A surface that mixes exposed hydrocarbon with charged and polar groups poses a chemical problem: a partner must cover the greasy parts without stranding the polar ones away from water. This site on a DUF192 domain-containing protein from Bacillota presented such a mixture, with phenylalanines and aliphatic side chains among arginine, lysine and histidine.

Target sequence: MCMLLNITKECEVLDSVEVASTFVKRLKGLLGRDSLAIGNGLLIKPCNSVHCFFMKFPIDVAFVDKNNRVVRIIGNMKPGSISPIISSAHFVIEANAGELTSCLEAGDEIKIYN

Starting minibinder: GKTKTLSVDMELNGRRFRLVSEVPEDEPDAEVAEAVREVARAYALYAKSPEEAVERLREVIRSLLN

In silico complex, binder last:
Amino acid sequence: MCMLLNITKECEVLDSVEVASTFVKRLKGLLGRDSLAIGNGLLIKPCNSVHCFFMKFPIDVAFVDKNNRVVRIIGNMKPGSISPIISSAHFVIEANAGELTSCLEAGDEIKIYN
Amino acid sequence: GKTKTLSVDMELNGRRFRLVSEVPEDEPDAEVAEAVREVARAYALYAKSPEEAVERLREVIRSLLN
């Protein structure tokens, strides 16, 4: 489990980030989960598009490039939504609605820390 | 990484579909096929038709291989 830090704003964004790097985990994302605990997130790498089908709760999504810079944030994605493809993104971070948008914006540099 | 072609048979809304796609070579076929079916069933709940669900899933799989 890893922490998500915002280097630009010098704050902690998430306490515990699970990394999904296998194709199966990346394809599934948060599918089938009833909830995420506060401060928890899912990092999906590589990834440049997000689906929320069969989700039970809304999420925030941050799209991040190869230089660990946020290129796009989509807040409060509702169950049943799908994002556009963000071609400059290399990975995404998913968290509860409000938990990314409160602390991240496009252009910010982030770090994933063990 | 390297990819392989996988053919996944599924049933959506009482109708049979086949999704053929590139997937990572080092993932077990059975696990990938099961995940594809699970996601397709979820997409079919929200899509206008099962055909749309399969097409959207094909797009998502393609994006994961970038």

The structures and the effects of each sequence change were inferred by computation, not measured. Each round altered the working design, the best binder so far, and was judged against it.

The first round changed tyrosine 43 to phenylalanine in the binder's first helix, where the tyrosine lay against the target's His51 and Phe53. The replacement was predicted to be neutral and was not kept. The new ring retained both contacts and added target Phe54, suggesting that the hydroxyl was dispensable.

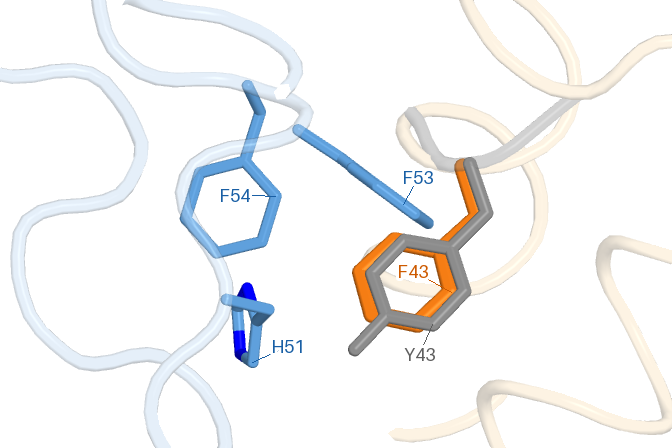
Tyrosine 43 (gray) to phenylalanine (orange), with target His51, Phe53 and Phe54 in blue. Throughout, dashed lines are the polar contacts of just the one model drawn; the description keeps to bonds found in a majority of the models.

Round two changed alanine 35 to tyrosine in the same helix, where the methyl group met target Val24 and Lys28. This was predicted to diminish binding, so alanine stayed. Tyrosine touched the same residues, but binder Glu38 lost its salt bridge to Lys28, perhaps because the ring crowded the lysine.

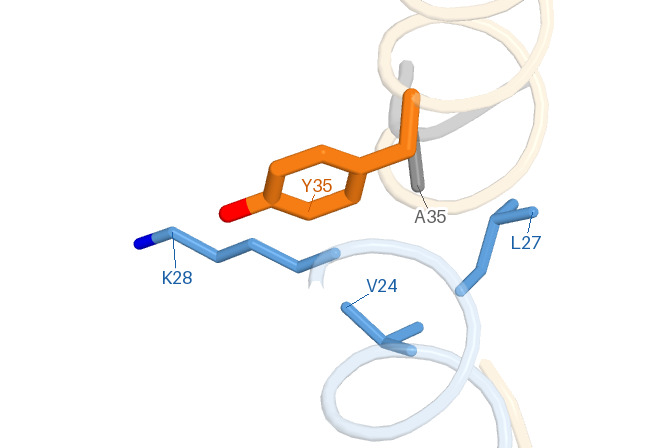
Alanine 35 to tyrosine, beside target Val24, Leu27 and Lys28.

Next came lysine 48 to arginine, in a binder loop without lasting target contact. Predicted binding was essentially unchanged, and lysine remained. Arginine preserved the charge and likewise found no stable partner.

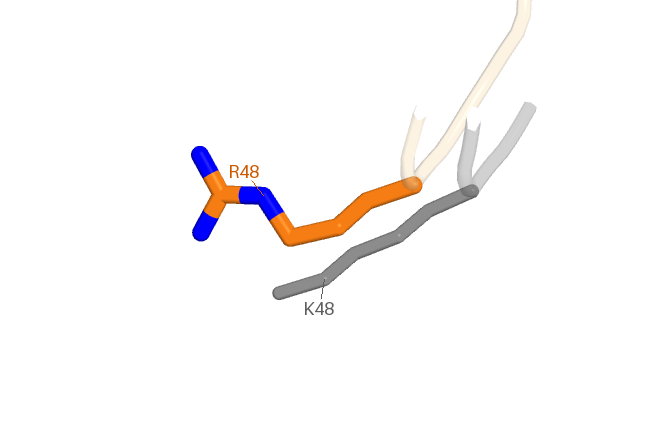
Lysine 48 to arginine, with no target residue near enough to show.

Round four combined tyrosine 43 to asparagine with leucine 64 to glutamate. The tyrosine touched target His51 and Phe53; the leucine, in the second helix, nestled against target Phe23, Arg26, Leu27 and Cys47. The pair was predicted to be neutral and was set aside. Asparagine met target Cys52, while glutamate exchanged the Leu27 and Cys47 contacts for a salt bridge to Arg26 and a hydrogen bond to His51. Polar gains may have offset lost packing.

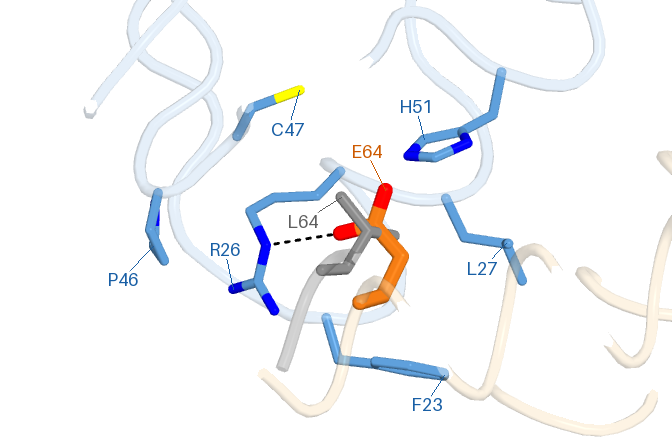
Leucine 64 to glutamate, among target Phe23, Arg26, Leu27, Cys47 and His51.

The fifth round changed serine 21 to alanine, at a strand position off the interface, and valine 60 to histidine, where the second helix touched target His51. Together they were predicted to boost binding, and both entered the working design. Histidine hydrogen-bonded to His51 and the target's Leu27 backbone, and binder Glu27 gained a hydrogen bond to the target's Val24 backbone. The histidine's polar ring offered a plausible explanation, although alanine, still off the interface, could have contributed indirectly.

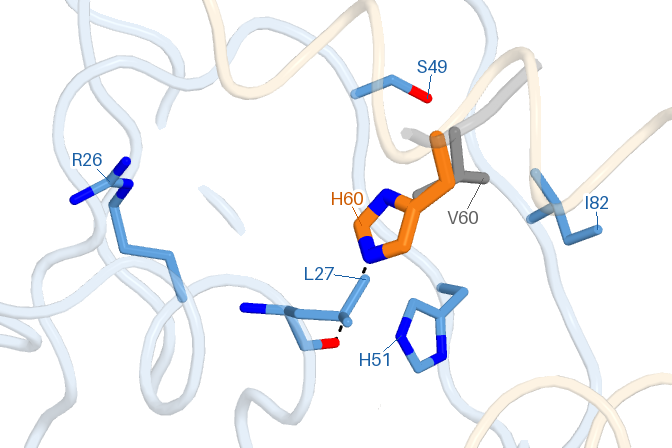
Valine 60 to histidine, near target Arg26, Leu27 and His51.

Round six paired glutamate 27 to glutamine with glutamate 38 to aspartate. The former, in a loop, hydrogen-bonded to the target backbone at Phe23 and Val24; the latter formed the salt bridge to target Lys28 and touched Leu31. The prediction was neutral, and neither was retained. Glutamine kept both hydrogen bonds, whereas the shorter aspartate scarcely reached Lys28. The salt bridge therefore seemed expendable in this combination.

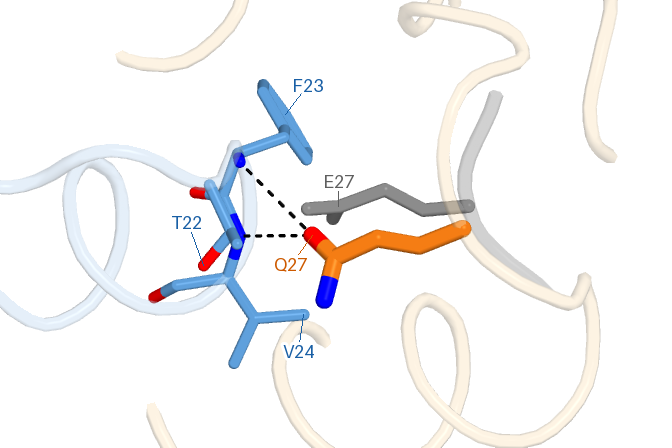
Glutamate 27 to glutamine, alongside target Thr22, Phe23 and Val24.

In round seven, arginine 56 to histidine altered a second-helix residue then resting on target Ile82. It was predicted to be beneficial and was adopted. Histidine touched both Ile82 and target Phe53, suggesting that a compact ring suited this hydrophobic patch better than a long, charged chain. Nearby packing also shifted, and binder His60 lost its hydrogen bond to target His51.

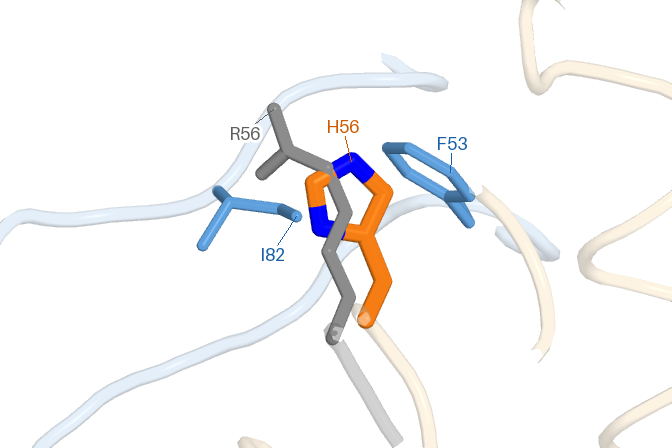
Arginine 56 to histidine, with target Phe53 and Ile82.

Round eight changed glutamate 31 to methionine and leucine 64 to valine. The glutamate grazed target Val24, while the leucine covered target Phe23, Arg26, Leu27 and Cys47. Predicted to be deleterious, the pair was dropped. Both new residues kept those neighbors, but binder Glu27 lost its hydrogen bond to Val24. Valine, shorter and less suited to helices, may have seated the binder less well, though its effect was not isolated.

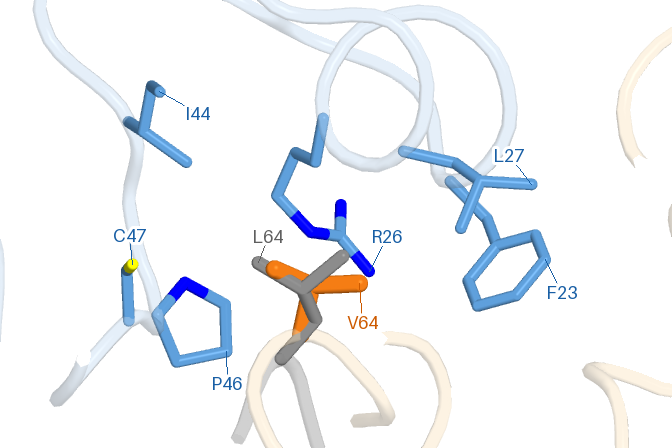
Leucine 64 to valine, facing target Phe23, Arg26, Leu27 and Cys47.

Valine 39 to phenylalanine and glutamate 59 to aspartate followed. From the first helix, the valine touched target Leu27, Lys28 and Phe54; from the second, the glutamate brushed target His51. The round was predicted to diminish binding sharply and was discarded. Phenylalanine retained only Phe54, and aspartate had no lasting contact. The ring was possibly too bulky for the space valine had filled.

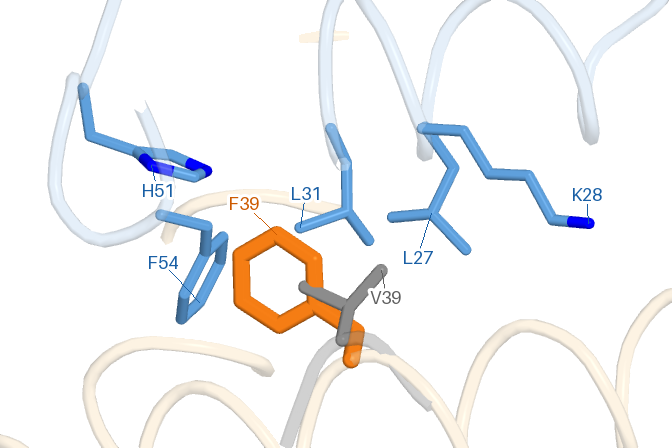
Valine 39 to phenylalanine, amid target Leu27, Lys28, Leu31 and Phe54.

Round ten made two first-helix replacements, valine 32 to serine and alanine 35 to glutamate, at positions touching target Phe23 and Val24, respectively. Predicted binding diminished, so neither was kept. Serine still met Phe23, and glutamate extended to target Leu27 and Lys28, but binder Leu64 lost contact with Phe23. Polar groups probably made poor covers for this largely hydrophobic stretch.

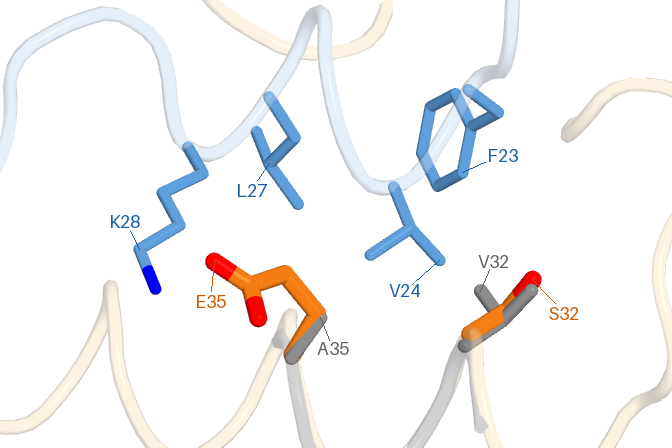
Alanine 35 to glutamate and valine 32 to serine, against target Phe23, Val24, Leu27 and Lys28.

The eleventh round joined valine 39 to glycine with asparagine 66 to tyrosine. The valine contacted target Leu27, Lys28 and Phe54; the C-terminal asparagine touched target Pro46 and Asn48 and hydrogen-bonded to the Ala89 backbone. The combination was predicted to be deleterious and was abandoned. Both new residues made only glancing contacts. Glycine may have left a gap and tyrosine may have fitted poorly, but their effects could not be separated.

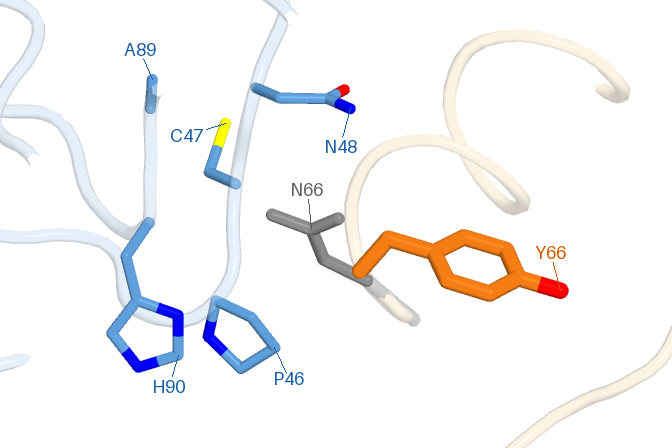
Asparagine 66 to tyrosine, near target Pro46, Cys47, Asn48, Ala89 and His90.

Round twelve changed asparagine 66 to valine alone, again removing the side chain beside target Pro46, Asn48 and Ala89. This replacement was predicted to boost binding and was carried forward. Valine gave up the Ala89 hydrogen bond but lay against target Pro46, Cys47 and Asn48. Compact nonpolar packing apparently outweighed that bond.

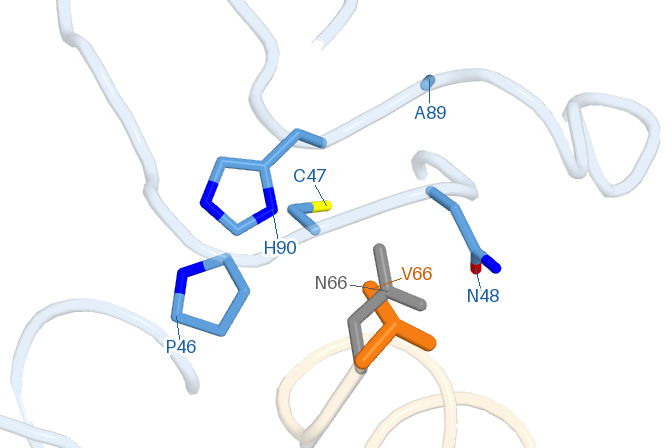
Asparagine 66 to valine, with target Pro46, Cys47, Asn48 and Ala89.

Leucine 64 to glutamate returned by itself in round thirteen, with the leucine still against target Phe23, Arg26, Leu27 and Cys47. It was predicted to be strongly deleterious, and leucine stayed. Glutamate again formed the Arg26 salt bridge and lost Leu27 and Cys47, but made no hydrogen bond to target His51. That missing compensation might explain the contrast with round four, when the binder differed at several positions, including 43 and 60.

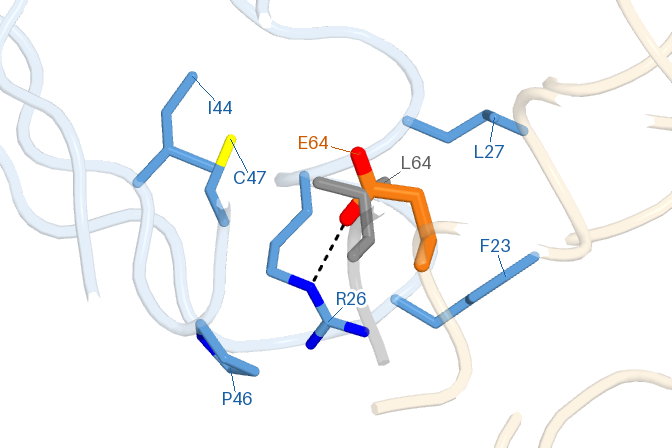
Leucine 64 to glutamate, beside target Phe23, Arg26, Leu27 and Cys47.

Round fourteen combined valine 23 to threonine with tyrosine 43 to glutamine. The valine, on a binder strand, touched target Phe23; the tyrosine hydrogen-bonded to target His51 and met Phe53 and Phe54. The pair was predicted to be beneficial and joined the working design. Threonine kept Phe23, while glutamine kept Phe53 and Phe54 but released His51. These contacts did not explain the gain.

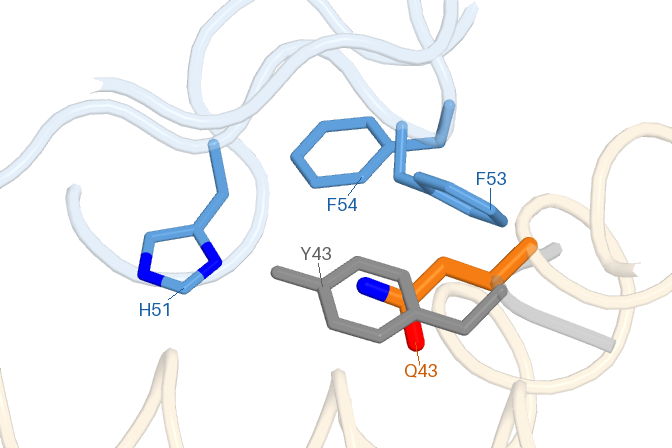
Tyrosine 43 to glutamine, facing target His51, Phe53 and Phe54.

Round fifteen changed glutamate 27 to aspartate and tyrosine 46 to leucine. The glutamate hydrogen-bonded to the target backbone at Phe23 and Val24; the first-helix tyrosine lay against target Phe53 and Phe54 and hydrogen-bonded to the Met55 backbone. Binding was predicted to diminish greatly, and both were rejected. The binder could not be placed reliably, leaving its contacts unknown. Disrupting backbone hydrogen bonds at two separate places was one possible cause.

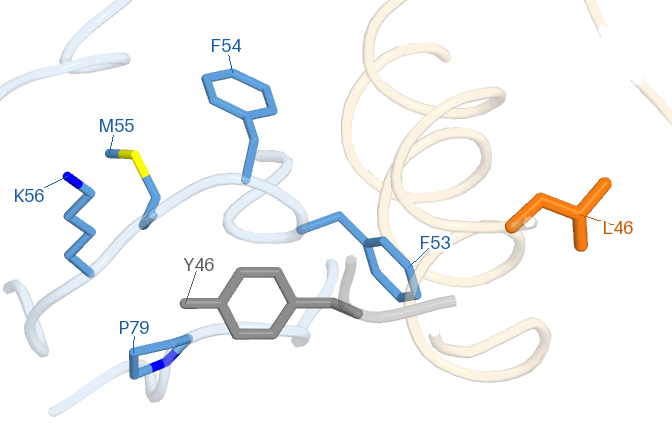
Tyrosine 46 to leucine, superimposed on the earlier design's pose, near target Phe53, Phe54 and Met55.

In round sixteen, alanine 47 to tryptophan accompanied glutamate 59 to asparagine. The loop alanine touched target Phe53, and the glutamate skimmed target His51. The pair was predicted to be deleterious and was left out. Both positions kept their neighbors, but binder His56 lost contact with Phe53, perhaps displaced by the large indole.

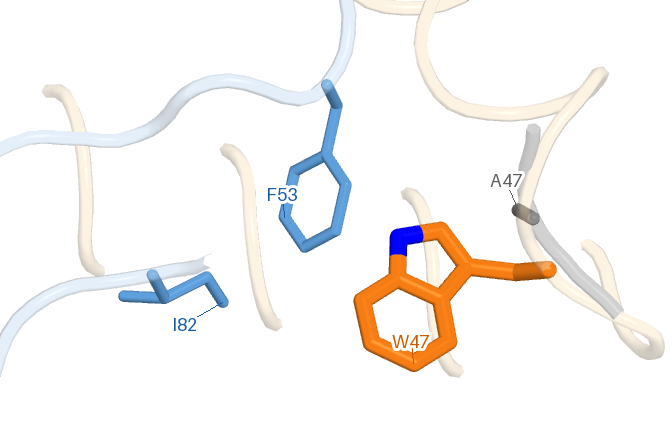
Alanine 47 to tryptophan, with target Phe53 and Ile82.

The best design overall emerged from round fourteen and was predicted to bind far better than the start, with a confidently modelled interface. It carried the new residues Ala21, Thr23, Gln43, His56, His60 and Val66.

Final sequence: GKTKTLSVDMELNGRRFRLVAETPEDEPDAEVAEAVREVARAQALYAKSPEEAVEHLREHIRSLLV

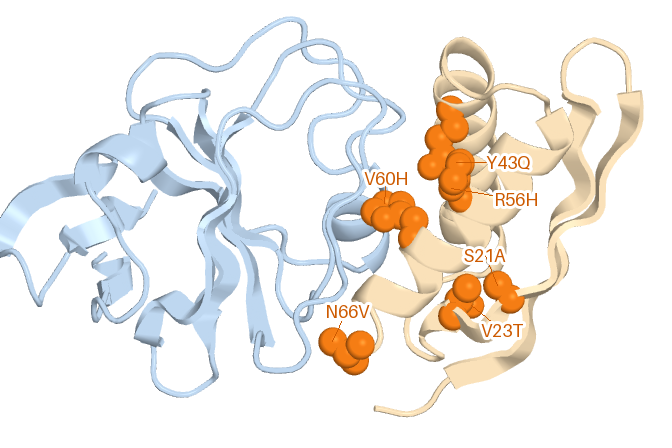
The final complex, with the target pale blue, the binder pale orange and side chains differing from the start as orange spheres.

For this target, the predictions favored closely fitted nonpolar side chains over the helical patch of Phe23, Val24 and Leu27, supplied by binder Val32, Ala35, Val39 and especially Leu64. Around the target's Phe53 and Phe54, they favored a compact ring at binder position 56, in the company of Gln43 and Tyr46. A small hydrophobe at position 66 suited the target loop from Pro46 to Asn48. The favored design also offered hydrogen bonds to the target backbone through Glu27, Tyr46 and His60, although none of these was tested alone.

The predictions argued against bulk at binder position 35 and against simply trading Leu64's packing for a salt bridge. More tentatively, since the evidence came from paired replacements, they disfavored polar groups at 32 and 35, a much larger or smaller residue at 39, bulk at 47, and shorter side chains at 27, 46 and 64.